# Fitting an antibody to a MORN repeat protein

A tyrosine on one of the target's strands offers a binder a broad aromatic face and a hydroxyl for hydrogen bonding. Around it lie more aromatic rings, many acidic side chains and the occasional arginine. The target is a MORN repeat variant from Actinomycetes, possibly a single domain of it, and the binder is an antibody Fv made of VH and VL.

Target sequence: MRVNIEDTDEDYNGILHEGVPYTGEVVEIGREGNLISSYHYYSGVADGPYSEWYGKDRPYKQGTIKFGLLIGVNRQWHPNGQLAMEAEYDDMGRQLYRREWDENGVLTHEHVA

Starting Fv: VH: EVTLKESGPALVKPTQTLTLTCTFSGFSLLSRRIRVGWIRQPPGKALEWLANIGRFNEKDYNPSLKNRLTISKDTSKNQVVLTMTNMDPVDTATYYCARADIGAFDVWGQGTMVTVSS VL: DIQMTQSPSSLSASVGDRVTITCLASEDISQYLAWYQQKPGKAPKLLIYAADALDSGVPSRFSGSGSGTDYTLTISSLQPEDFATYYCQQGKSDVWTFGGGTKVEIK

Backbone model:
């Protein structure tokens, strides 16, 4: 259910594993053996939860994709762990709101649809 | 093990086009975030970033050199190619390729020295 | 372009000394700051990414700190193998820039 991205391939149908469009989790492993990326696919197309990290225990991005569209709450953090961005999308990929903060936690941008 | 190796000519005449190839192993450009970049260093001088390329053929160039640089990739060969036009003696430098991850170059090639001289 | 100003350009120090190198960005880089070590005739080697995270295998005597525009690399107790040139580099923008370098020499 989990494969390393280095054991995958790609063609016009998306991500492949052993020559077949992949369904499941594809991960990237950092040089220290830590997880740095996790994306979910359905038949080679990004679909499901995703996460990325700067390094061990340092979140970078988190959210959900449905057939290539961002849906639900999507977040990004600064390297110091402060929330940098939060946006929510409806099931059609329409942005409901977006907020941004600087690395000191001060709100710097807000848009509500 | 992640490795990168630069190849290309050691000597180029002024006005000629330089073509450098980076051949890498231990990773592929299928990642949404891993990229390959080029950096140069004239003898005794500081590092200067040239260009980056990623999976979706997204390309960023040093603006002072943008009109002279082209970066491209061949994912099936694990290669990235840098072309630099109209070479001049001031472009004499060691040229490095390196793997990039979130704002940093975490693995570097050994570099290749390119001398531009008539 | 985000300009990176690194200081000092050179310094002399003895084994065991605490060494501090600073890097100033012309605008906020939100801790997208890396530090590299380079020995003569060798490629640069990543020491610190994300302003303060040690790369794999880097000794704990190296540390990074800073936020916004002001960043520091510290070597807590200089060792013989640490005599090298050090570079900072910002990766916040689409255009990446290096500092001018700091040469650390034995006194």
């Amino acid at each position: 259910m989990r494969v390393n991205i280095e054991d995958t391939d790609e063609d016009y149908n998306g991500i492949l594993h052993e020559g077949v469009p992949y369904t499941g989790e594809v991960v990237e492993i950092g040089r220290e053996g830590n997880l740095i990326s996790s994306y979910h696919y359905y038949s080679g197309v990004a679909d499901g939860p995703y996460s990325e990290w700067y390094g061990k225990d340092r979140p970078y991005k988190q959210g959900t994709i449905k057939f290539g569209l961002l849906i639900g709450v999507n977040r990004q953090w600064h390297p110091n762990g402060q929330l940098a961005m939060e946006a929510e999308y409806d099931d059609m990929g329409r942005q409901l709101y977006r907020r941004e903060w600087d690395e000191n936690g001060v709100l710097t941008h807000e848009h509500v649809a | 093990e992640v490795t990168l190796k630069e190849s290309g000519p050691a000597l180029v005449k002024p006005t000629q086009t330089l073509t450098l190839t980076c051949t890498f192993s231990g990773f592929s450009l299928l990642s949404r975030r891993i990229r390959v970049g080029w950096i140069r260093q004239p003898p005794g001088k500081a590092l200067e970033w040239l260009a980056n390329i990623g999976r979706f053929n997204e390309k960023d160039y040093n603006p002072s050199l943008k009109n002279r640089l082209t970066i491209s990739k061949d994912t099936s060969k694990n290669q990235v190619v840098l072309t630099m036009t109209n070479m001049d003696p001031v472009d004499t430098a060691t040229y490095y390729c390196a793997r990039a991850d979130i704002g940093a170059f975490d693995v570097w090639g050994q570099g290749t020295m390119v001398t531009v001289s008539s | 372009d985000i300009q990176m100003t690194q200081s000092p350009s050179s310094l002399s120090a003895s084994v065991g000394d605490r060494v501090t190198i600073t890097c100033l960005a012309s605008e906020d880089i939100s801790q997208y700051l890396a530090w590299y070590q380079q020995k003569p005739g060798k490629a640069p080697k990543l020491l610190i990414y994300a302003a303060d995270a040690l790369d794999s295998g880097v000794p704990s005597r190296f540390s990074g700190s800073g936020s916004g525009t002001d960043y520091t690399l510290t070597i807590s107790s200089l060792q013989p193998e640490d005599f090298a040139t050090y570079y900072c580099q910002q990766g916040k923008s689409d255009v990446w820039t290096f500092g001018g370098g700091t040469k650390v020499e034995i006194k």

Every structure and outcome here is computed and would need checking by experiment. Residues are numbered sequentially along each chain, not by an antibody scheme. Each candidate is built from and compared with the current lead, which at first is the starting Fv.

## CDR-H1 and the target's strands

What does VH R33F do, replacing an arginine in CDR-H1 with an aromatic ring?

Prediction: The candidate ranks far lower and is set aside. In the current lead, VH Arg33 forms a salt bridge with target Glu52, hydrogen-bonds to the backbone of target Ile36 and Trp53, and rests against that isoleucine. Phenylalanine has neither the charge nor the side-chain donors for this, which probably explains the drop. The variant cannot be placed reliably on the target, so its own contacts are unknown.

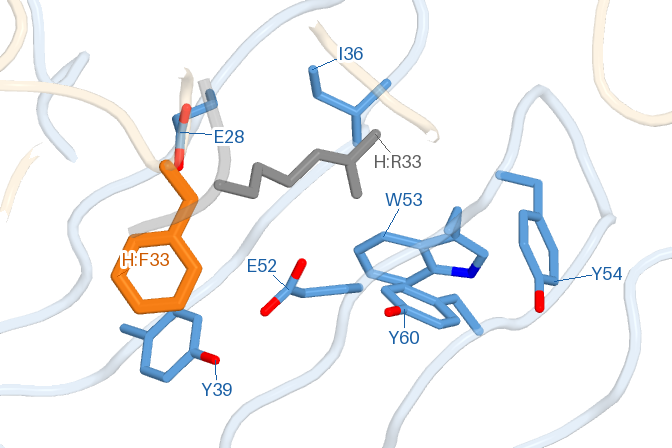
VH R33F is laid onto the earlier design's pose, with the old side chain gray, the new one orange, and target residues including Ile36, Glu52 and Trp53 blue. Dashes in these pictures mark polar contacts in a single prediction; the text goes by what most predictions agree on, which may be fewer bonds.

What if VH R33G removes that side chain altogether?

Prediction: The predicted effect is strongly negative, and VH Arg33 stays. Again no dependable binding arrangement emerges. Glycine has no side chain to crowd the site, so the likelier problem in both cases is the loss of arginine's polar contacts.

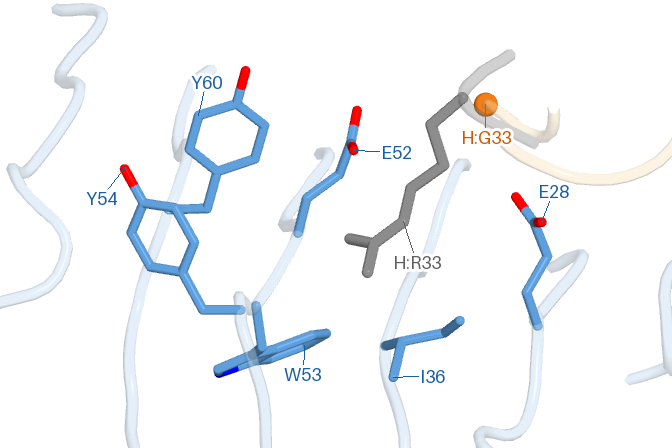
VH R33G is overlaid on the earlier pose, near target Ile36, Glu52 and Trp53.

One position along, how does VH I34K fare?

Prediction: This swap is predicted to be helpful, and the candidate becomes the current lead. VH Ile34 only grazes target Glu28, whereas lysine forms a salt bridge with it. A flexible, positive side chain seems a better partner for that carboxylate than a branched hydrocarbon. Elsewhere, VL Tyr49 gains a hydrogen bond to the backbone of target Tyr54.

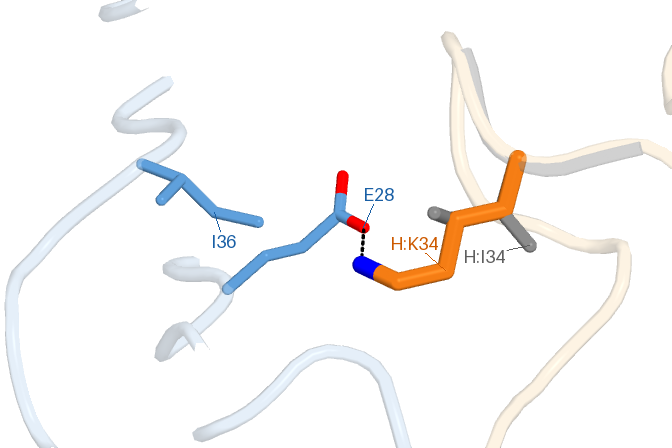
VH I34K is shown with target Glu28 and Ile36.

## The first loops of VH and VL

What happens when VH K34I is combined with VL Y32W in CDR-L1?

Prediction: The pair ranks about the same, so the current lead is unchanged. Restoring VH Ile34 gives up the salt bridge to target Glu28, and the VL Tyr49 hydrogen bond also disappears. VL Trp32 trades the tyrosine's hydrogen bond to target Tyr54 for packing against target Tyr54 and Tyr60. Since lysine outranks isoleucine at VH position 34, the larger ring may be compensating, but its effect is not tested alone.

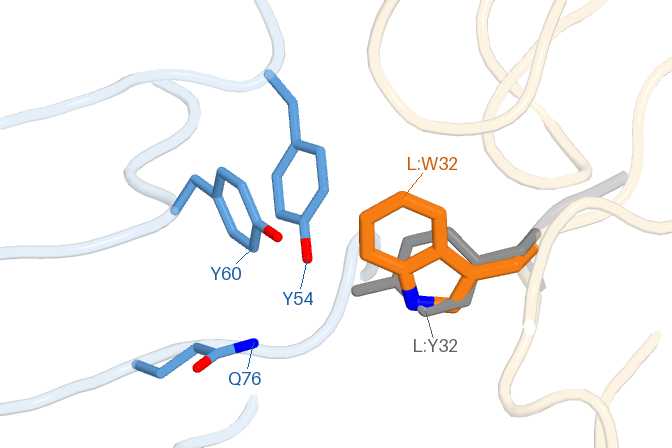
VL Y32W is shown beside target Tyr54, Tyr60 and Gln76.

How does an aliphatic side chain do in CDR-H1, with VH R33L?

Prediction: By the model, this candidate is much less likely to bind, and it is dropped. It has no trustworthy placement on the target. Leucine could in principle lie against target Ile36, but it cannot reproduce arginine's salt bridge to target Glu52 or its bonds to the target backbone. With a ring, a glycine and an aliphatic group all falling far short, arginine's charged tip appears to be what matters.

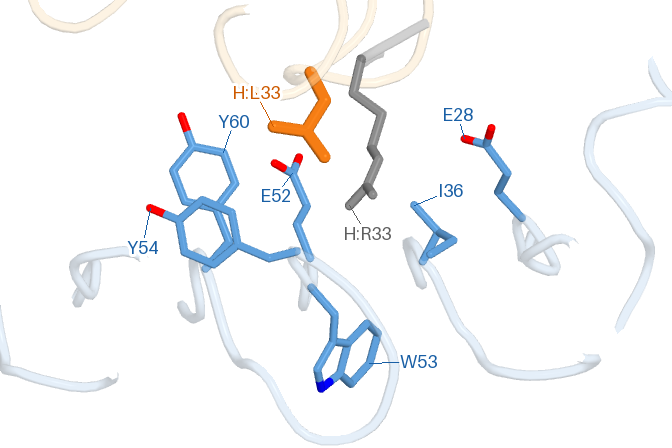
VH R33L appears among target residues including Ile36, Glu52 and Trp53.

## Contacts with the target's loops

What follows from reversing a charge in CDR-H3 with VH D106K?

Prediction: The swap is predicted to be very harmful and is not kept. VH Asp106 hydrogen-bonds through its backbone to target Arg31, while the lysine variant yields no reliable complex. Lysine has the same backbone atoms, so that bond alone does not explain the result. Repulsion is plausible, because target Arg31 already sits near VH Arg99 and the swap adds positive charge to the area.

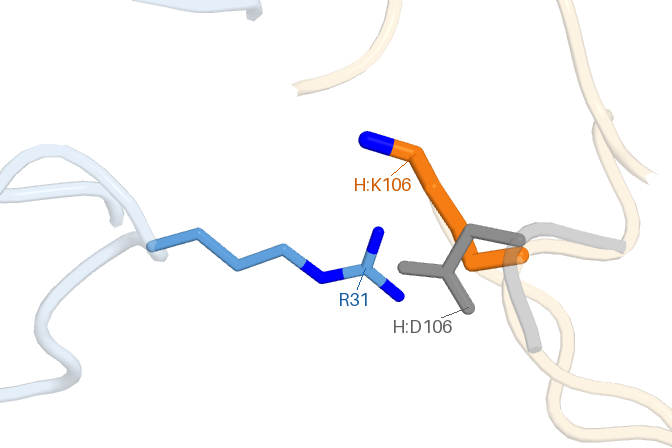
VH D106K is shown with target Arg31.

In CDR-L1, where does VL Q31Y rank?

Prediction: It ranks lower than the current lead, which stands. VL Gln31 lies against target Pro79 and hydrogen-bonds to the backbone of target Asn80. Tyrosine keeps the proline contact and reaches target Glu103, but loses the hydrogen bond. That loss, or the difficulty of fitting a rigid ring against these loops, could account for the result.

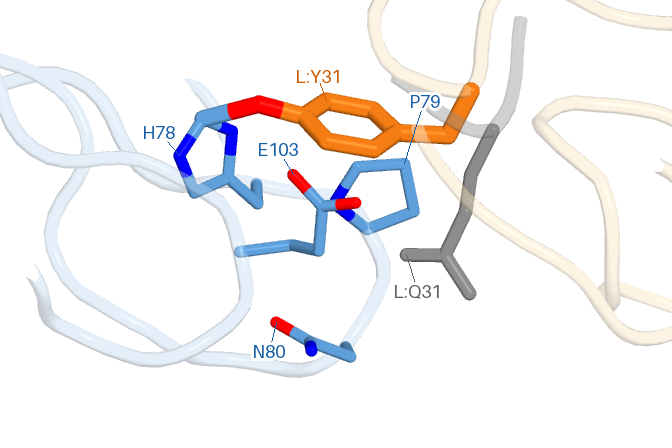
VL Q31Y is drawn with target His78, Pro79, Asn80 and Glu103.

In CDR-L2, what is the effect of VL S56R?

Prediction: The candidate underperforms in silico, so serine remains. VL Ser56 sits against target Glu32. Arginine retains that contact and adds both packing against target Arg31 and a hydrogen bond to its backbone. It also brings its own positive charge close to that arginine, and the repulsion seems to outweigh the added contacts.

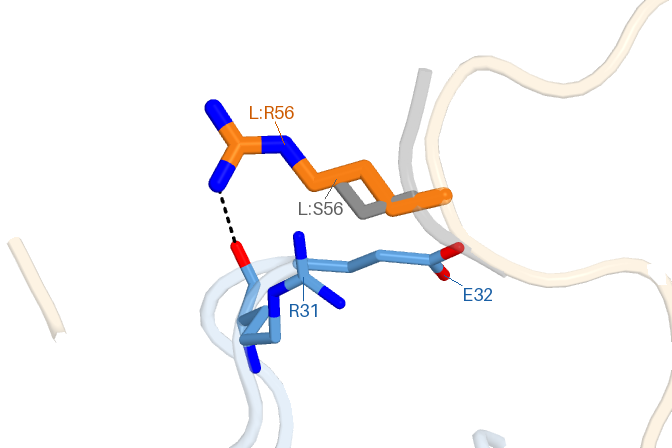
VL S56R is shown next to target Arg31 and Glu32.

What does an added hydroxyl do at the start of CDR-H1, in VH F27Y?

Prediction: The predicted effect is negative, and the swap is left out. Both rings merely brush target Glu6, and the only gain elsewhere is some packing of VH Arg33 against target Glu52. These contacts do not explain the decline.

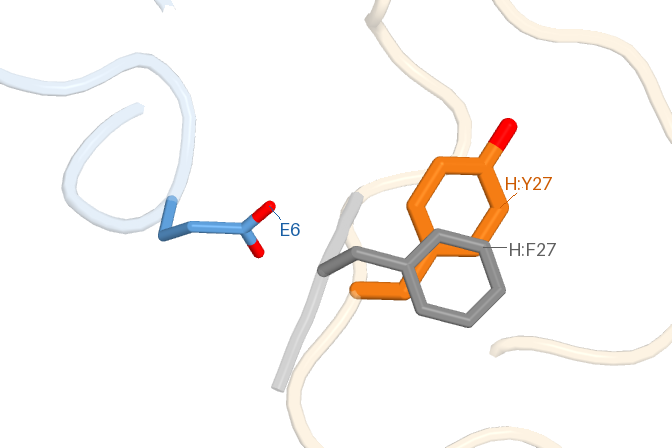
VH F27Y is shown with target Glu6.

How do two tryptophans, VH S28W and VL Y32W, fare together?

Prediction: The pair ranks lower, and neither is carried forward. In the current lead, VH Ser28 makes only glancing contact with target Ile5 and Glu6. Tryptophan there lies against target Glu6 and hydrogen-bonds to its backbone. VL Trp32 again exchanges a hydrogen bond to target Tyr54 for packing with target Tyr54 and Tyr60. The extra contact evidently does not ensure a better rank, and the cost cannot be assigned to either swap.

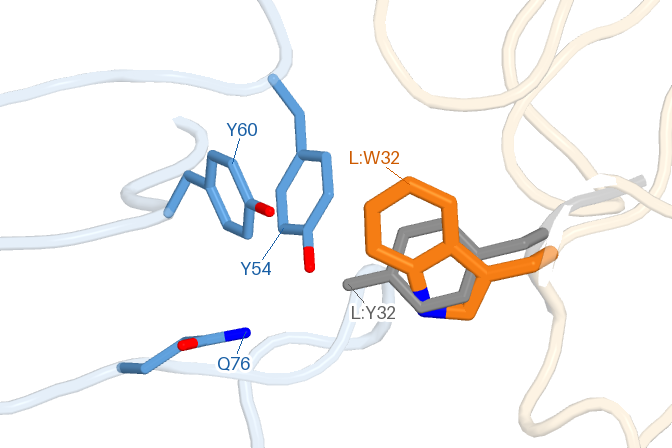
VL Y32W, one swap of this pair, is drawn with target Tyr54, Tyr60 and Gln76.

## The VL framework and CDR-L1

What does VL Y49D do at a framework position next to CDR-L2?

Prediction: It is predicted to be harmless, ranking about level, and the current lead stays. VL Tyr49 hydrogen-bonds to the backbone of target Tyr54, whereas the shorter aspartate finds no lasting partner on the target. VL Gln31 also loses its contact with target Pro79, and VL Asp52 its salt bridge with target Arg58. Either these interactions contribute little here, or something the contacts do not show offsets their loss.

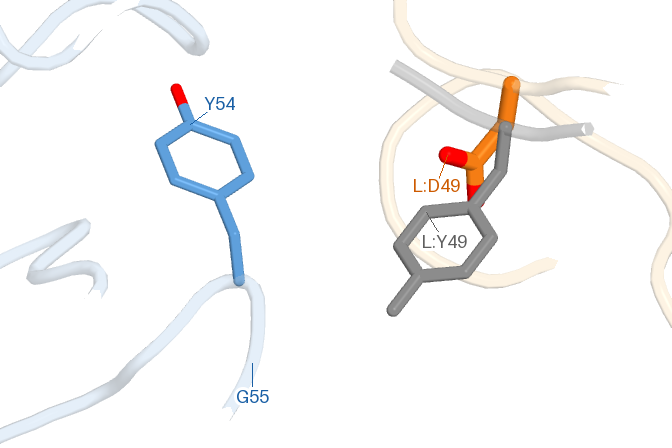
VL Y49D is shown near target Tyr54 and Gly55.

What happens when VL Q31G puts a glycine in CDR-L1?

Prediction: The candidate outperforms the current lead in silico and takes its place. Glutamine's packing against target Pro79 and bond to the target Asn80 backbone give way to faint contact with target Pro79 and Glu103. Its neighbors gain, however: VL Ser30 settles against target Glu103, and VL Tyr32 against target Tyr54. Meanwhile VL Tyr49 loses its hydrogen bond and VL Ala50 its contact with target Pro79.

Both glycine and tyrosine forfeit the bond to target Asn80, yet they move the rank in opposite directions. Size or flexibility is therefore the better explanation, with glycine perhaps letting the surrounding loop fit more closely.

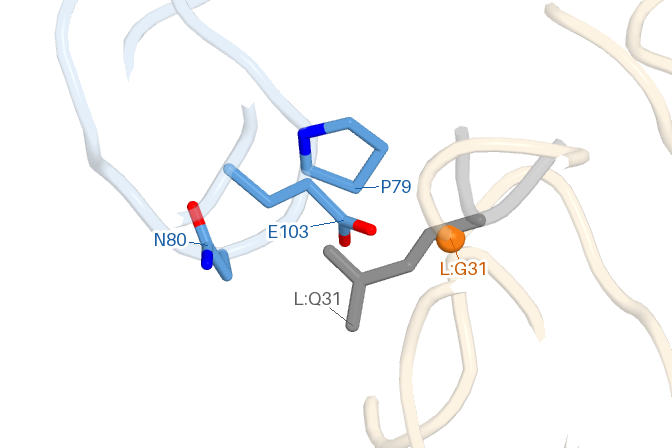
VL Q31G is shown with target Pro79, Asn80 and Glu103.

## The VH loops and CDR-L2

What comes of pairing VH S31K with VL D55E?

Prediction: The combination is predicted to be very harmful and is discarded. VH Ser31 hydrogen-bonds to target Glu28, but lysine instead lies against target Ile5 and bonds to the backbone of target Thr8. VH Leu30 loses its packing with target Ile5, Asp9 and Glu10. VL Glu55 preserves the salt bridge to target Arg31, and the VL Gly31 backbone gains a bond to target Glu103. Disruption of CDR-H1 is a plausible cause, although neither swap is tested separately.

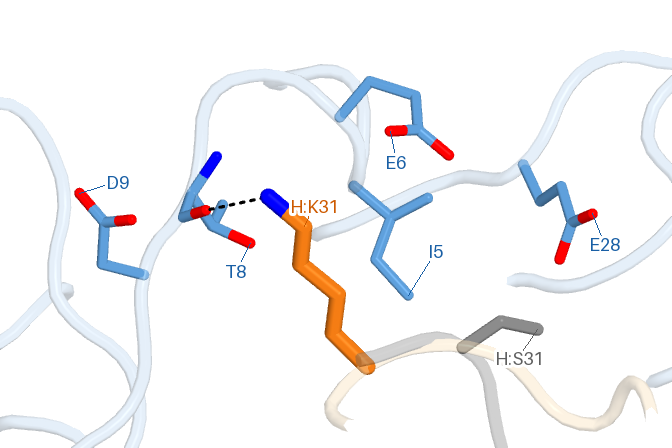
VH S31K is drawn with target Ile5, Glu6, Thr8, Asp9 and Glu28.

How does VH D101S, which removes a charge from CDR-H3, compare?

Prediction: It ranks far lower, so aspartate is retained. VH Asp101 has only marginal contact with target Ile36, yet the serine variant cannot be positioned with any certainty. Direct contacts do not account for this. The aspartate may help hold the binder's own loops in shape.

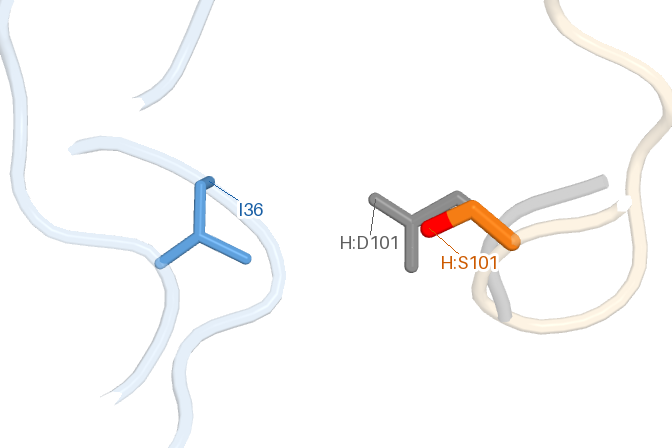
VH D101S is shown beside target Ile36.

What is the joint effect of VH E58K in CDR-H2 and VH A104R in CDR-H3?

Prediction: This candidate is more likely to bind, by the model, and becomes the current lead. VH Ala104 has no stable target contact, while arginine reaches the backbone of target Tyr54 and hydrogen-bonds to it. VL Tyr49 now meets target Gly55, and VL Ala53 meets target Arg58. VH position 58 makes no consistent contact with either side chain, though its charge reversal could suit an acidic target from a distance. The credit belongs to the pair.

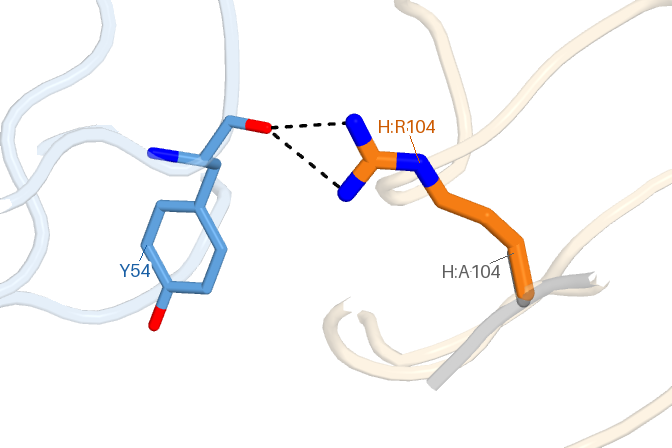
VH A104R is shown with target Tyr54.

## The whole interface

The best design overall carries VH I34K, E58K and A104R together with VL Q31G. It ranks far higher than the starting Fv, and its interface is predicted with confidence.

Final Fv: VH: EVTLKESGPALVKPTQTLTLTCTFSGFSLLSRRKRVGWIRQPPGKALEWLANIGRFNKKDYNPSLKNRLTISKDTSKNQVVLTMTNMDPVDTATYYCARADIGRFDVWGQGTMVTVSS VL: DIQMTQSPSSLSASVGDRVTITCLASEDISGYLAWYQQKPGKAPKLLIYAADALDSGVPSRFSGSGSGTDYTLTISSLQPEDFATYYCQQGKSDVWTFGGGTKVEIK

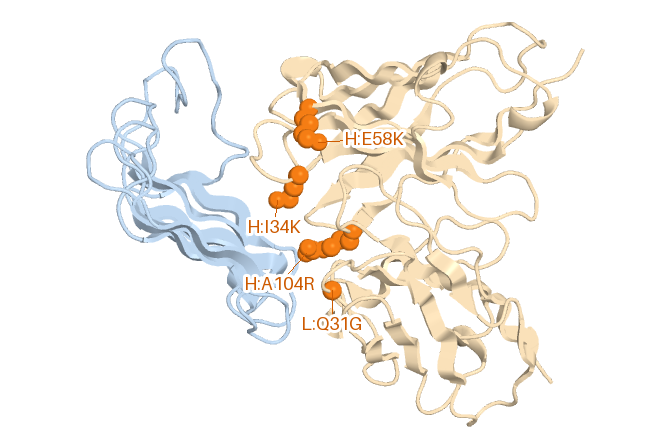
The final complex is shown with the target pale blue, the binder pale orange, and side chains that differ from the start as orange spheres.

The predictions favor a binder that meets the target's acidic strands with well-placed positive side chains: VH Arg33 for target Glu52 and the nearby backbone, and VH Lys34 for target Glu28. Beside them, the best design keeps hydrophobic VH Leu30 and small, polar VH Ser31. It surrounds target Tyr54 with aliphatic VH Ile102, aromatic VL Tyr32 and the long hydrogen-bond donor VH Arg104. Glycine is the preferred residue of those tried at VL position 31.

Positive charge is not favored everywhere. Near target Arg31, the predictions support keeping VH Asp106, VL Asp55 and VL Ser56, and avoiding further lysine or arginine. They also argue against replacing VH Arg33, placing a bulky ring at VL position 31, or assuming that residues with little target contact, such as VH Phe27 and VH Asp101, are free to change.